The target is an IRS-type PTB domain-containing protein from Asteroidea, possibly just one domain of it: MGGQQSTNGTDAYKVDIFGDSMRKKFDRGELKVTATHLCFVGAKNNFEWPLGDLKRFGQGKKVFSVELLDHNDILNTREVIFRSKSAQVICEDFREKLAALEESISRPAPETAPMVEAVS

The starting binder is a nanobody, numbered sequentially along its chain: EVQLVESGGGLVQPGGSLRLSCTTSTSISIFRSLGWYRQAPGKQRELVASISSRDSTNYADSMKGRFTISRDNARNTVFLEMNNLTTEDTAVYYCNASLNLARSGYKDYWGQGTQVTVSS

The two are predicted to dock like this:
């Protein structure tokens, strides 16, 4: 039993969030990777990034990081770093959500012509 | 595949107003940028307005003050409210959505367009 219980693919992870410098924690809170967003809810700040607003991601021993396409003025950075004992699990969860999103946007959309045929 | 479906175009007299809608087959919250472009016959496609994932808006200079872009994430819809139209606004208006996936890169989606005709 870790420090949190997981029931499915939408878990909350305890993290410290950092901006440009690892010397001073910016906030502490929970990180979720949803089907569409990377969401942080902290003691002082909340952040929400669409998966489509992320340029890169990376993983270290206890670090998961994302590079934003746009500079975040509150964190004063384009590279957001999360420190967590769950960093590997967070990164795996992120990869799975990203792959699922890629699959969902690659399938033929049924809304115009195929949707009528799919209903019939 | 993402599909974007525009509606609300048509014929309007100078000084009139129209509201365009663009509905997506996926959640619009996944996109980094949503926008409206237009193309008149014989001209290049040009930006009209865009809205970011953080609700930051950008307008081409000639549309400023007359056009308003907005979105409703719950309805997966982007709007363009166009006021004080002139014959120079006659064009096909295209909905655009874009995102960057961390592994597969930039992706860009376009609707089929809706005709706006400003004529006495």
């Amino acid at each position: 039993m870790g420090g949190q219980q997981s029931t499915n693919g939408t878990d909350a992870y305890k993290v410290d969030i950092f901006g440009d410098s690892m010397r001073k924690k910016f906030d502490r809170g929970e990180l979720k990777v949803t089907a569409t967003h990377l969401c942080f809810v902290g003691a002082k700040n909340n952040f929400e990034w669409p998966l489509g607003d992320l340029k890169r991601f990376g993983q270290g021993k206890k670090v998961f990081s994302v590079e934003l396409l746009d500079h975040n003025d509150i964190l004063n950075t384009r590279e957001v770093i999360f420190r967590s004992k769950s960093a590997q699990v967070i990164c795996e969860d992120f990869r799975e959500k990203l792959a699922a999103l890629e699959e969902s946007i690659s399938r033929p959309a049924p809304e115009t012509a195929p949707m009528v045929e799919a209903v019939s | 595949e993402v599909q974007l479906v525009e509606s609300g175009g048509g014929l309007v007299q100078p000084g009139g107003s129209l509201r365009l809608s663009c509905t997506t087959s996926t959640s619009i919250s996944i996109f980094r940028s949503l926008g409206w472009y237009r193309q008149a016959p014989g001209k290049q496609r040009e930006l009209v307005a865009s809205i970011s994932s953080r609700d930051s808006t950008n307008y081409a200079d000639s549309m400023k003050g007359r056009f308003t872009i907005s979105r409703d994430n719950a309805r997966n819809t982007v709007f363009l409210e166009m006021n004080n139209l002139t014959t120079e606004d006659t064009a096909v208006y295209y909905c655009n959505a874009s995102l960057n996936l961390a592994r597969s890169g930039y992706k860009d989606y376009w609707g089929q367009g809706t005709q706006v005709t400003v004529s006495s």

All structures and binding outcomes here are computed predictions, and none comes from an experiment.

## Nanobody positions 30, 104 and 107

What happens when the starting nanobody, our first working design, takes Ile30→Leu, Ser104→Asn and Lys107→Arg? Ile30 rests against the target's Thr36 and Leu101, Ser104 hydrogen-bonds to its Glu102, and Lys107 lies on its Ile105.

The variant is predicted to bind far more weakly and has no reliable binding pose. Even conservative substitutions change shape and reach, though any of these could be responsible. The working design stays.

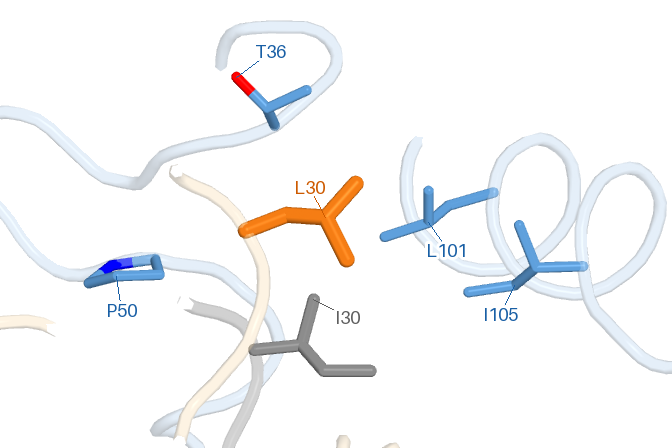
Ile30→Leu near target Thr36 and Leu101, with the old side chain gray, the new one orange and target residues blue. Dashes in these pictures mark polar contacts in a single prediction; the text follows the consensus of the predictions, so the two can differ.

## Nanobody positions 54, 102, 104 and 109

How do Arg54→Ser, Ala102→Asp, Ser104→Asp and Tyr109→Gln fare together? Arg54 has no lasting target contact, Ala102 sits against target Arg56 and Phe57, Ser104 bonds to target Glu102, and Tyr109 grazes target Ile105.

The set is predicted to be very damaging and is dropped. No dependable pose emerges. Asp104 may repel the target's glutamate, and Asp102 would put a charge beside an aromatic ring.

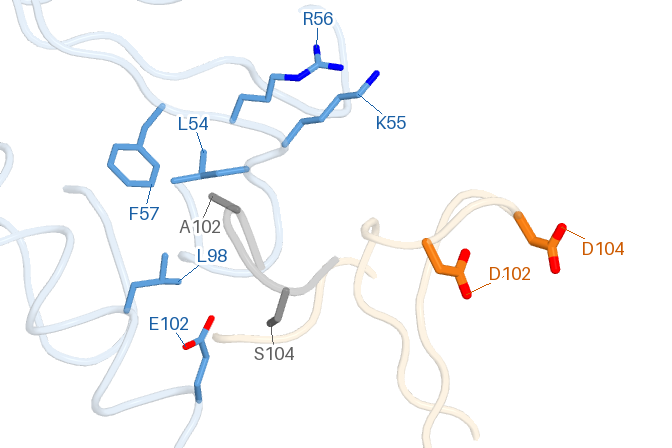
Ala102→Asp and Ser104→Asp, overlaid on the earlier pose, with target Arg56, Phe57 and Glu102.

## Nanobody positions 54, 101, 104 and 109

What of the hydrophobic substitutions Arg54→Met, Leu101→Trp, Ser104→Ile and Tyr109→Phe? The nanobody's Leu101, in CDR3, nestles against the target's helical Leu98, Leu101 and Glu102. Arg54 makes no steady contact, Ser104 bonds to target Glu102, and Tyr109 brushes target Ile105.

This variant is predicted to bind worse, so the working design stands. Its placement is uncertain. Tryptophan may be too bulky, and isoleucine cannot replace serine's side-chain hydrogen bond.

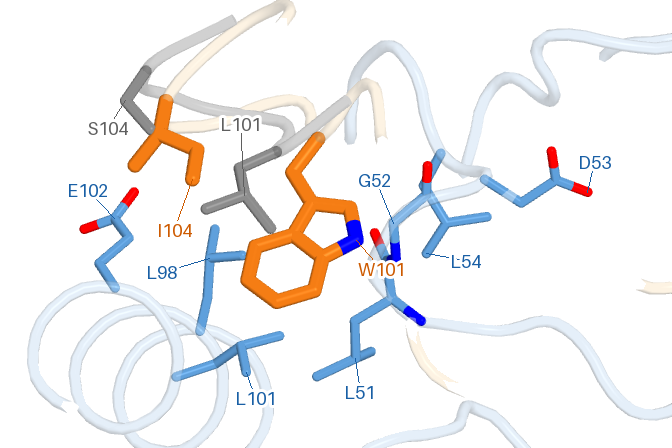
Leu101→Trp and Ser104→Ile, overlaid on the earlier pose, with target Leu98, Leu101 and Glu102.

## Nanobody positions 53, 99, 101 and 103

What follows from Ser53→Ala, Leu99→Ser, Leu101→Phe and Arg103→Asn? Ser53 touches target Pro50 and hydrogen-bonds to target Asp53. Leu99 covers target Gly52, and Leu101 meets the target's helix. Arg103 lies along target Phe57 and Leu98 and forms a salt bridge with target Glu102.

Predicted binding is much weaker, with no trustworthy pose, and nothing is kept. Losing Leu99's packing along with two polar interactions may be too much at once.

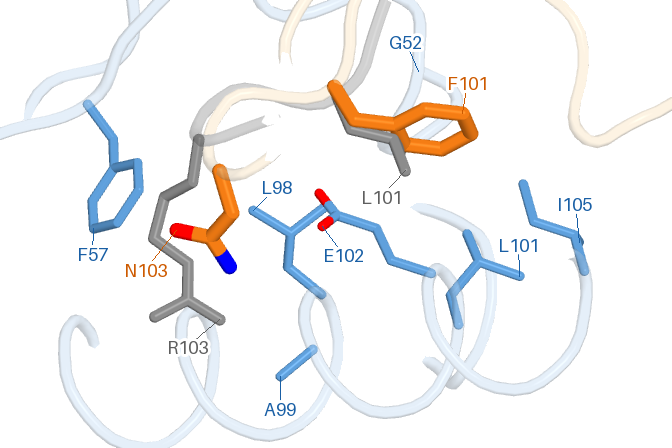
Leu101→Phe and Arg103→Asn with target Phe57, Leu98, Leu101 and Glu102.

## Nanobody position 109

What does Tyr109→Phe do alone? The tyrosine only skims target Ile105.

The variant is predicted to bind more tightly and becomes the working design. Phe109 now packs against target Ile105, while the nanobody's Lys107 loses its packing there. Without its hydroxyl, the ring probably suits this nonpolar side chain better.

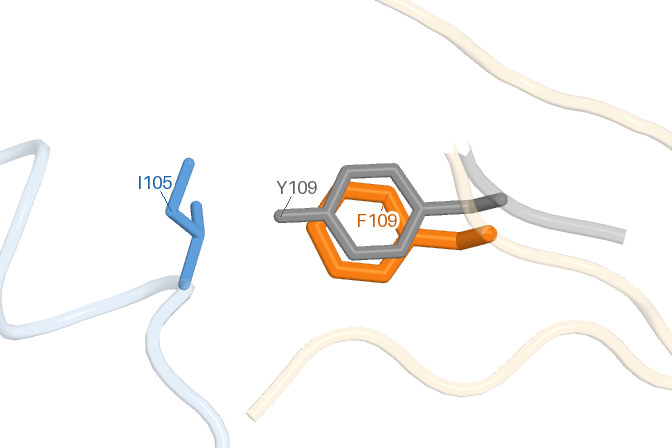
Tyr109→Phe beside target Ile105.

## Nanobody positions 29, 30 and 100

How does the working design respond to Ser29→Thr, Ile30→Leu and Asn100→Asp? Ser29 lightly touches target Thr36, His37 and Pro50, and Ile30 meets target Thr36 and Leu101. Asn100 pairs backbone to backbone with target Gly52, hydrogen-bonds to the backbone of target Leu54, and leans on target Leu69.

It is predicted to bind far worse, without a settled pose, and the substitutions are discarded. A new negative charge near backbone carbonyls may be costly, but Ile30→Leu is again a suspect.

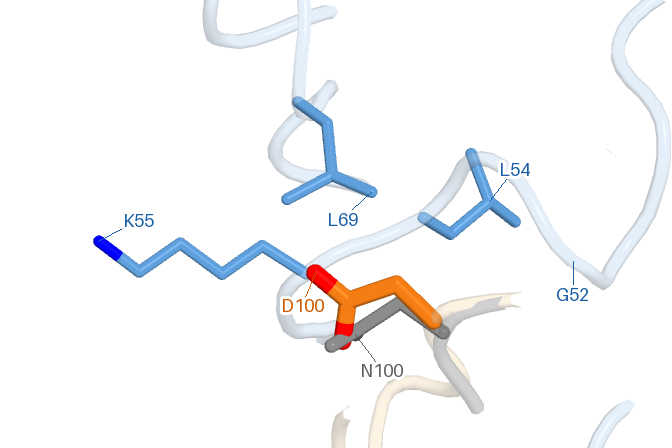
Asn100→Asp, overlaid on the earlier pose, with target Gly52, Leu54 and Leu69.

## Nanobody positions 30, 99 and 109

Where do Ile30→Leu, Leu99→Gln and Phe109→Trp lead? Ile30 contacts target Thr36 and Leu101, Leu99 contacts target Gly52 and Ile105, and Phe109 also rests on that isoleucine.

Together they are predicted to be strongly damaging and are left behind. No convincing pose is found. Glutamine brings a polar group into nonpolar packing, and the other two substitutions may disturb the fit nearby.

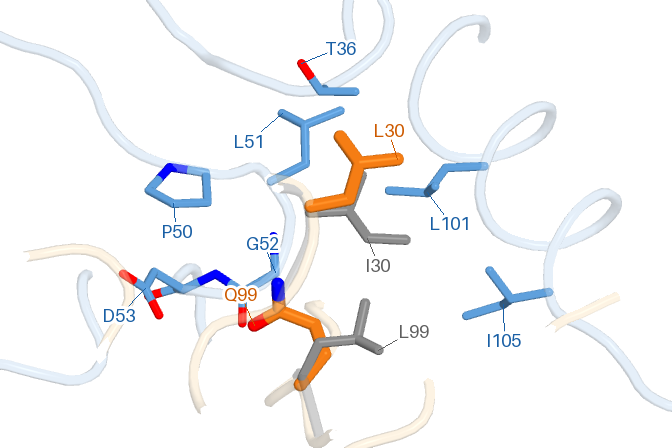
Ile30→Leu and Leu99→Gln, overlaid on the earlier pose, with target Thr36, Gly52, Leu101 and Ile105.

## Nanobody position 100

What is the effect of Asn100→Leu by itself? Asn100 hydrogen-bonds to the target's backbone at Gly52 and Leu54 and touches its Leu69.

The variant is predicted to bind much more weakly and is set aside, with its pose unresolved. Leucine has no side-chain hydrogen-bonding group, and in this version of CDR3 the loop may depend on asparagine's.

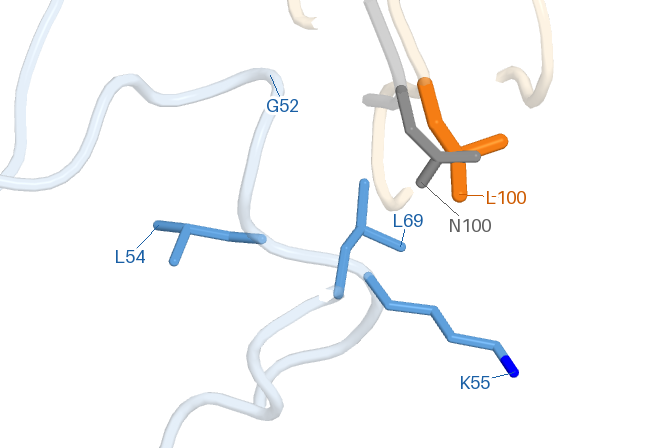
Asn100→Leu with target Gly52, Leu54 and Leu69.

## Nanobody positions 53, 98 and 101

What comes of Ser53→Val, Ser98→Ala and Leu101→Phe? Ser53 touches target Pro50 and bonds to target Asp53, while Ser98 has no steady target partner. The nanobody's Leu101 contacts the target's Leu98, Leu101, Glu102 and Ile105.

The combination is predicted to be advantageous, and all three enter the working design. Phe101 keeps the helix contacts and also reaches target Leu51 and Gly52. Val53 stays on target Pro50 without the hydrogen bond, and Ala98 makes no lasting contact. Elsewhere, Ile30 and Arg103 lose some packing, while Arg54 now forms salt bridges with target Asp53 and Asp70. Fuller hydrophobic packing may explain the gain, but no substitution can be credited alone.

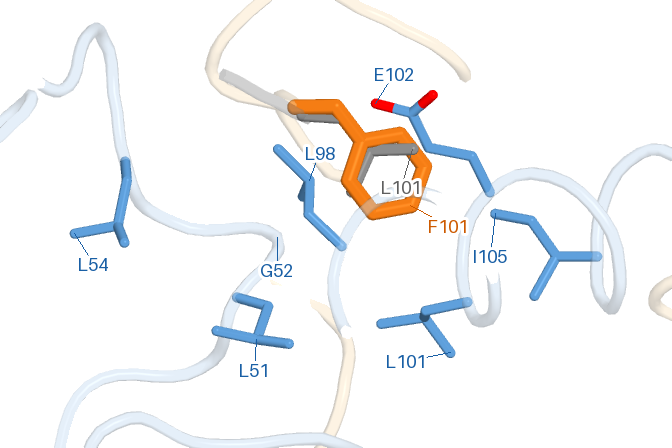
Leu101→Phe among target Leu51, Gly52, Leu98, Leu101 and Ile105.

## Nanobody position 103

How does Arg103→Pro fare? The arginine now lies on target Phe57, close to the like charge of target Arg95.

Binding is predicted to be far worse, with no credible pose, so Arg103 stays. Proline removes the possible repulsion, but it also gives up a long side chain and constrains the backbone, perhaps in a way this loop cannot accommodate.

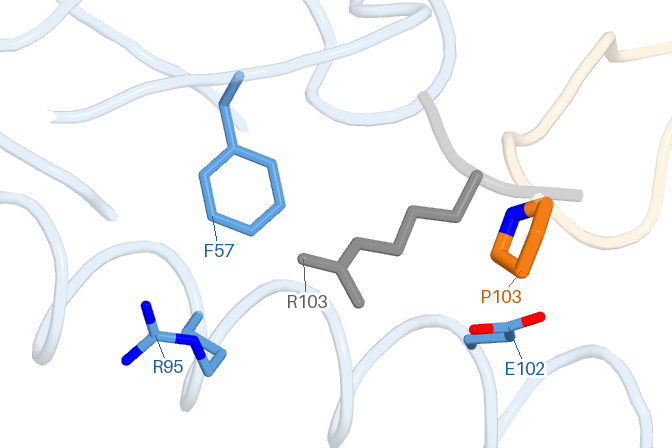
Arg103→Pro with target Phe57, Arg95 and Glu102.

## Nanobody positions 29, 53, 54 and 101

What happens with Ser29→Asp, Val53→Ser, Arg54→Ser and Phe101→Leu? Ser29 makes a backbone hydrogen bond to target His37, Val53 touches target Pro50, and Arg54 pairs with target Asp53 and Asp70. Phe101 spans from target Leu51 and Gly52 to the helix.

The variant is predicted to bind more weakly and is not kept. Asp29 packs against target His37, Ser53 regains its bond to target Asp53, and Ile30 returns to target Leu101. However, Ser54 makes no steady contact, the nanobody's Leu101 reaches only the helix, and Ser104 loses its bond to target Glu102. These losses probably outweigh the gains.

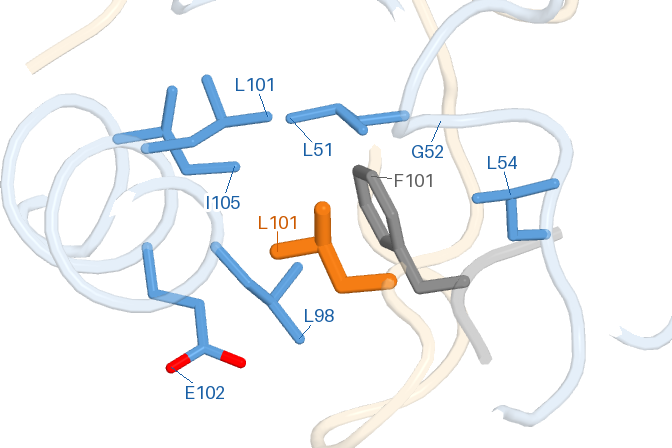
Phe101→Leu with target Leu51, Gly52, Leu98, Leu101 and Ile105.

## Nanobody position 32

What does Arg32→Lys do? This CDR1 arginine packs against target Asp53 and Leu69 and forms salt bridges with target Asp53 and Asp70.

Although it keeps the charge, the substitution is predicted to be highly damaging, and no reliable pose remains. Lysine is shorter and lacks arginine's flat, multiply hydrogen-bonding tip, so geometry probably matters here as well as charge. Arg32 is retained.

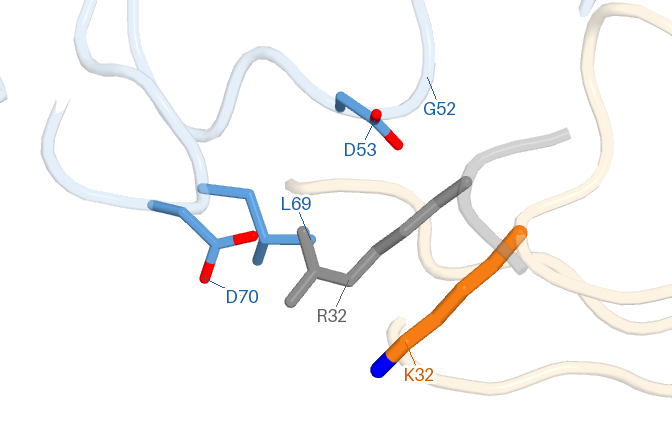
Arg32→Lys with target Asp53, Leu69 and Asp70.

## Nanobody position 32 again

And Arg32→Pro, replacing the same arginine that engages target Asp53, Leu69 and Asp70?

This variant is predicted to bind far more weakly, leaving the working design unchanged. Pro32 touches target Gly52, Asp53 and Leu69, but the salt bridges disappear and Phe101 loses target Gly52. Packing alone seems a poor replacement at this acidic patch.

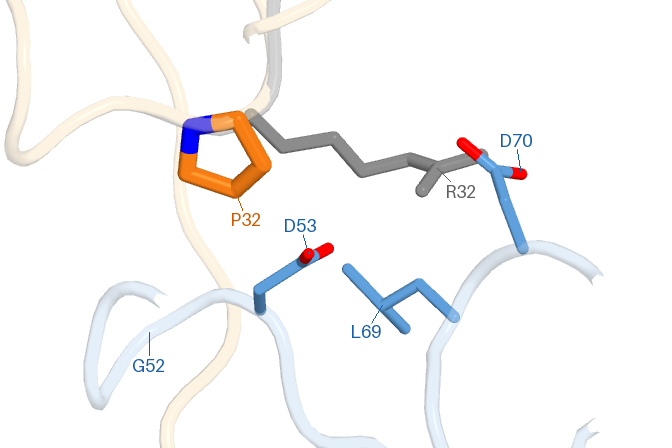
Arg32→Pro with target Gly52, Asp53, Leu69 and Asp70.

## Nanobody positions 100, 103, 106 and 107

How do Asn100→Leu, Arg103→Pro, Tyr106→Pro and Lys107→Arg behave together? Asn100 bonds to the target's backbone at Gly52 and Leu54 and touches its Leu69. Arg103 lies on target Phe57 near target Arg95. Tyr106 has no steady contact, and Lys107 grazes target Ile105 and Ser106.

The variant is predicted to bind better and becomes the working design, although two of its substitutions were each predicted to be very damaging alone. Leu100 keeps only the contact with target Leu69, Pro103 settles on target Leu98 and Glu102, and Arg107 forms a salt bridge with that glutamate. Pro106 has no lasting target contact.

The rest of the interface shifts too. Ser29 now pairs backbone to backbone with target Gly52, Ile30 trades target Thr36 for target Leu101, and Phe101 lies against target Leu54 through Phe57, Phe94 and Leu98. The prolines may favor a different CDR3 shape that no longer needs Asn100's hydrogen bonds.

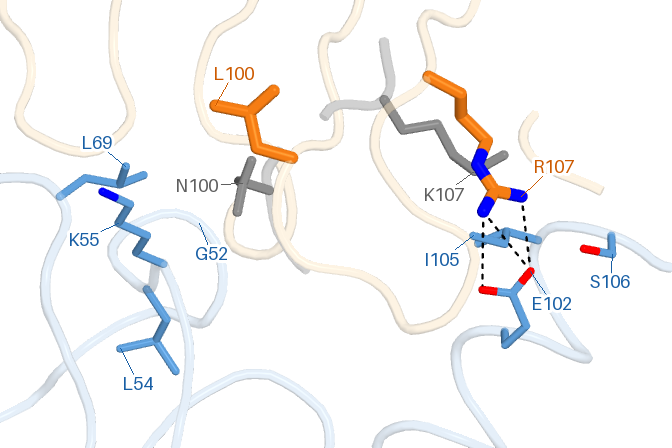
Asn100→Leu and Lys107→Arg with target Gly52, Leu54, Leu69 and Glu102.

## Nanobody position 30

What about Ile30→Arg, where the isoleucine rests on target Leu101?

Predicted binding falls sharply and the pose becomes uncertain, so Ile30 stays. A long, charged side chain probably fits poorly against a leucine that offers it no polar partner.

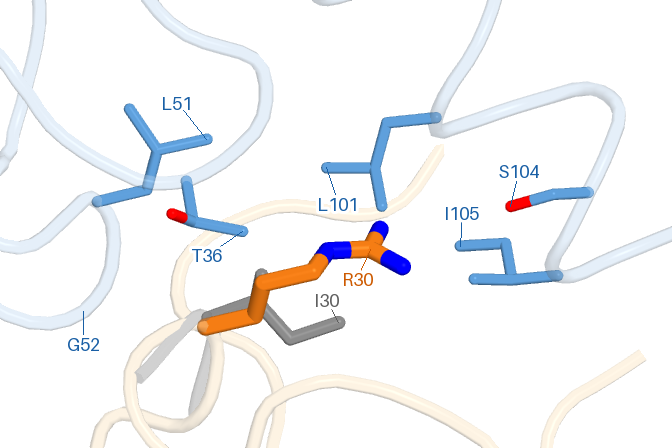
Ile30→Arg, overlaid on the earlier pose, with target Thr36, Leu101 and Ile105.

## Nanobody positions 29, 32 and 104

What results from Ser29→Met, Arg32→Gln and Ser104→Arg? Ser29 bonds through its backbone to target Gly52. Arg32 touches target Leu69 and pairs with target Asp70, and Ser104 holds target Glu102 through backbone and side-chain hydrogen bonds.

The variant is predicted to bind worse and is passed over. Met29 keeps the backbone bond and adds packing on target His37 and Pro50. Gln32 bonds to the target's backbone at Leu51 and Leu54 but forms no salt bridge, and Arg104 merely packs against target Glu102. The new contacts apparently do not repay the lost polar ones.

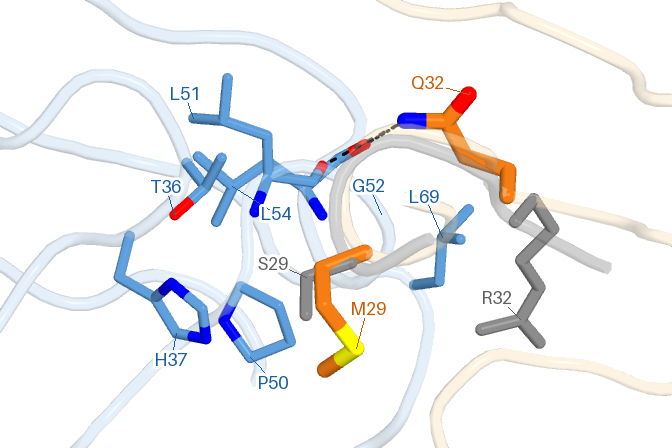
Arg32→Gln and Ser29→Met with target His37, Pro50, Leu51, Leu54 and Leu69.

## Nanobody positions 30, 31, 32 and 107

How do Ile30→Thr, Phe31→Gly, Arg32→Leu and Arg107→Leu fare? Ile30 contacts target Leu101, and Phe31 skims target Gly52. Arg32 touches target Leu69 and pairs with target Asp70, while Arg107 pairs with target Glu102.

The set is predicted to be severely damaging, yields no dependable pose and is dropped. Leucines cannot form either salt bridge, and glycine may loosen CDR1.

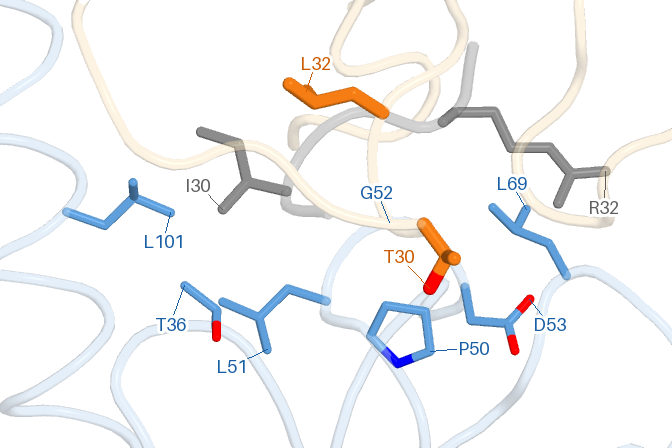
Arg32→Leu and Ile30→Thr, overlaid on the earlier pose, with target Asp53, Leu69 and Leu101.

## Nanobody positions 31, 54 and 101

What is the effect of Phe31→Gly, Arg54→Lys and Phe101→Leu? Phe31 brushes target Gly52, and Arg54 forms salt bridges with target Asp53 and Asp70. Phe101 lies against target Leu54 through Phe57, Phe94 and Leu98.

The variant is predicted to bind much more weakly, with no clear pose, and is not adopted. Leucine may underfill the ring's site, lysine may bridge the aspartates less well, and Phe31 may have been supporting its own loop.

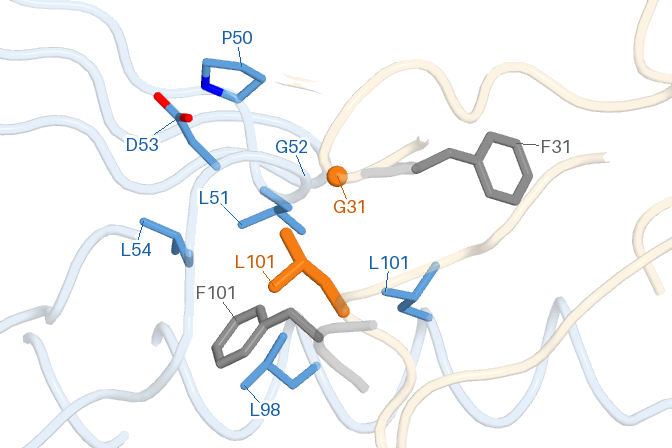
Phe101→Leu and Phe31→Gly, overlaid on the earlier pose, with target Gly52, Leu54 and Leu98.

## What the predictions favor

The best design carries Ser53→Val, Ser98→Ala, Asn100→Leu, Leu101→Phe, Arg103→Pro, Tyr106→Pro, Lys107→Arg and Tyr109→Phe. It is predicted to bind far more tightly than the starting nanobody, with a confidently modelled interface: EVQLVESGGGLVQPGGSLRLSCTTSTSISIFRSLGWYRQAPGKQRELVASISVRDSTNYADSMKGRFTISRDNARNTVFLEMNNLTTEDTAVYYCNAALLFAPSGPRDFWGQGTQVTVSS

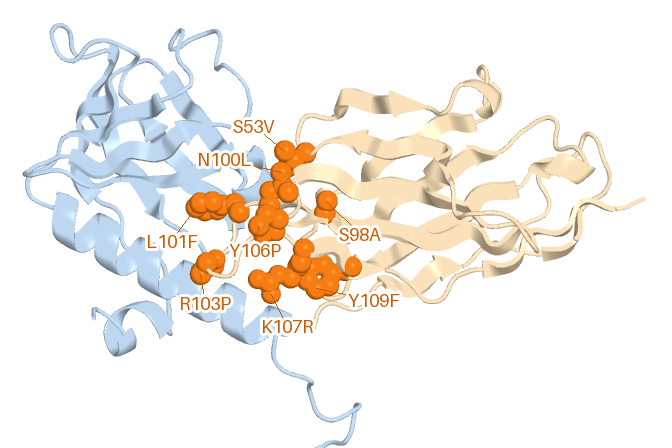
The final complex, with the target pale blue, the nanobody pale orange and side chains that differ from the start as orange spheres.

The predictions favor a hydrophobic center, with nanobody Phe101 against the target's Phe57, Phe94 and Leu98. Around it, nonpolar side chains at nanobody positions 30, 53, 100 and 103 cover target Leu101, Pro50, Leu69 and Leu98, respectively. Phenylalanine is preferred to tyrosine at nanobody position 109, though its packing on target Ile105 does not persist in the final model.

The target's acidic residues call for particular partners: nanobody Arg32 and Arg54 at the Asp53 and Asp70 patch, and nanobody Ser104 and Arg107 at Glu102. Nanobody position 29 contributes through its backbone, at target Gly52.

The predictions argue against replacing Arg32, even with lysine, and against arginine at nanobody position 30. Variants that replace Ser104 or shrink Phe101 also fare worse, though always alongside other substitutions. Leu100 and Pro103 are best not introduced singly, since they are favored only as a group with Pro106 and Arg107.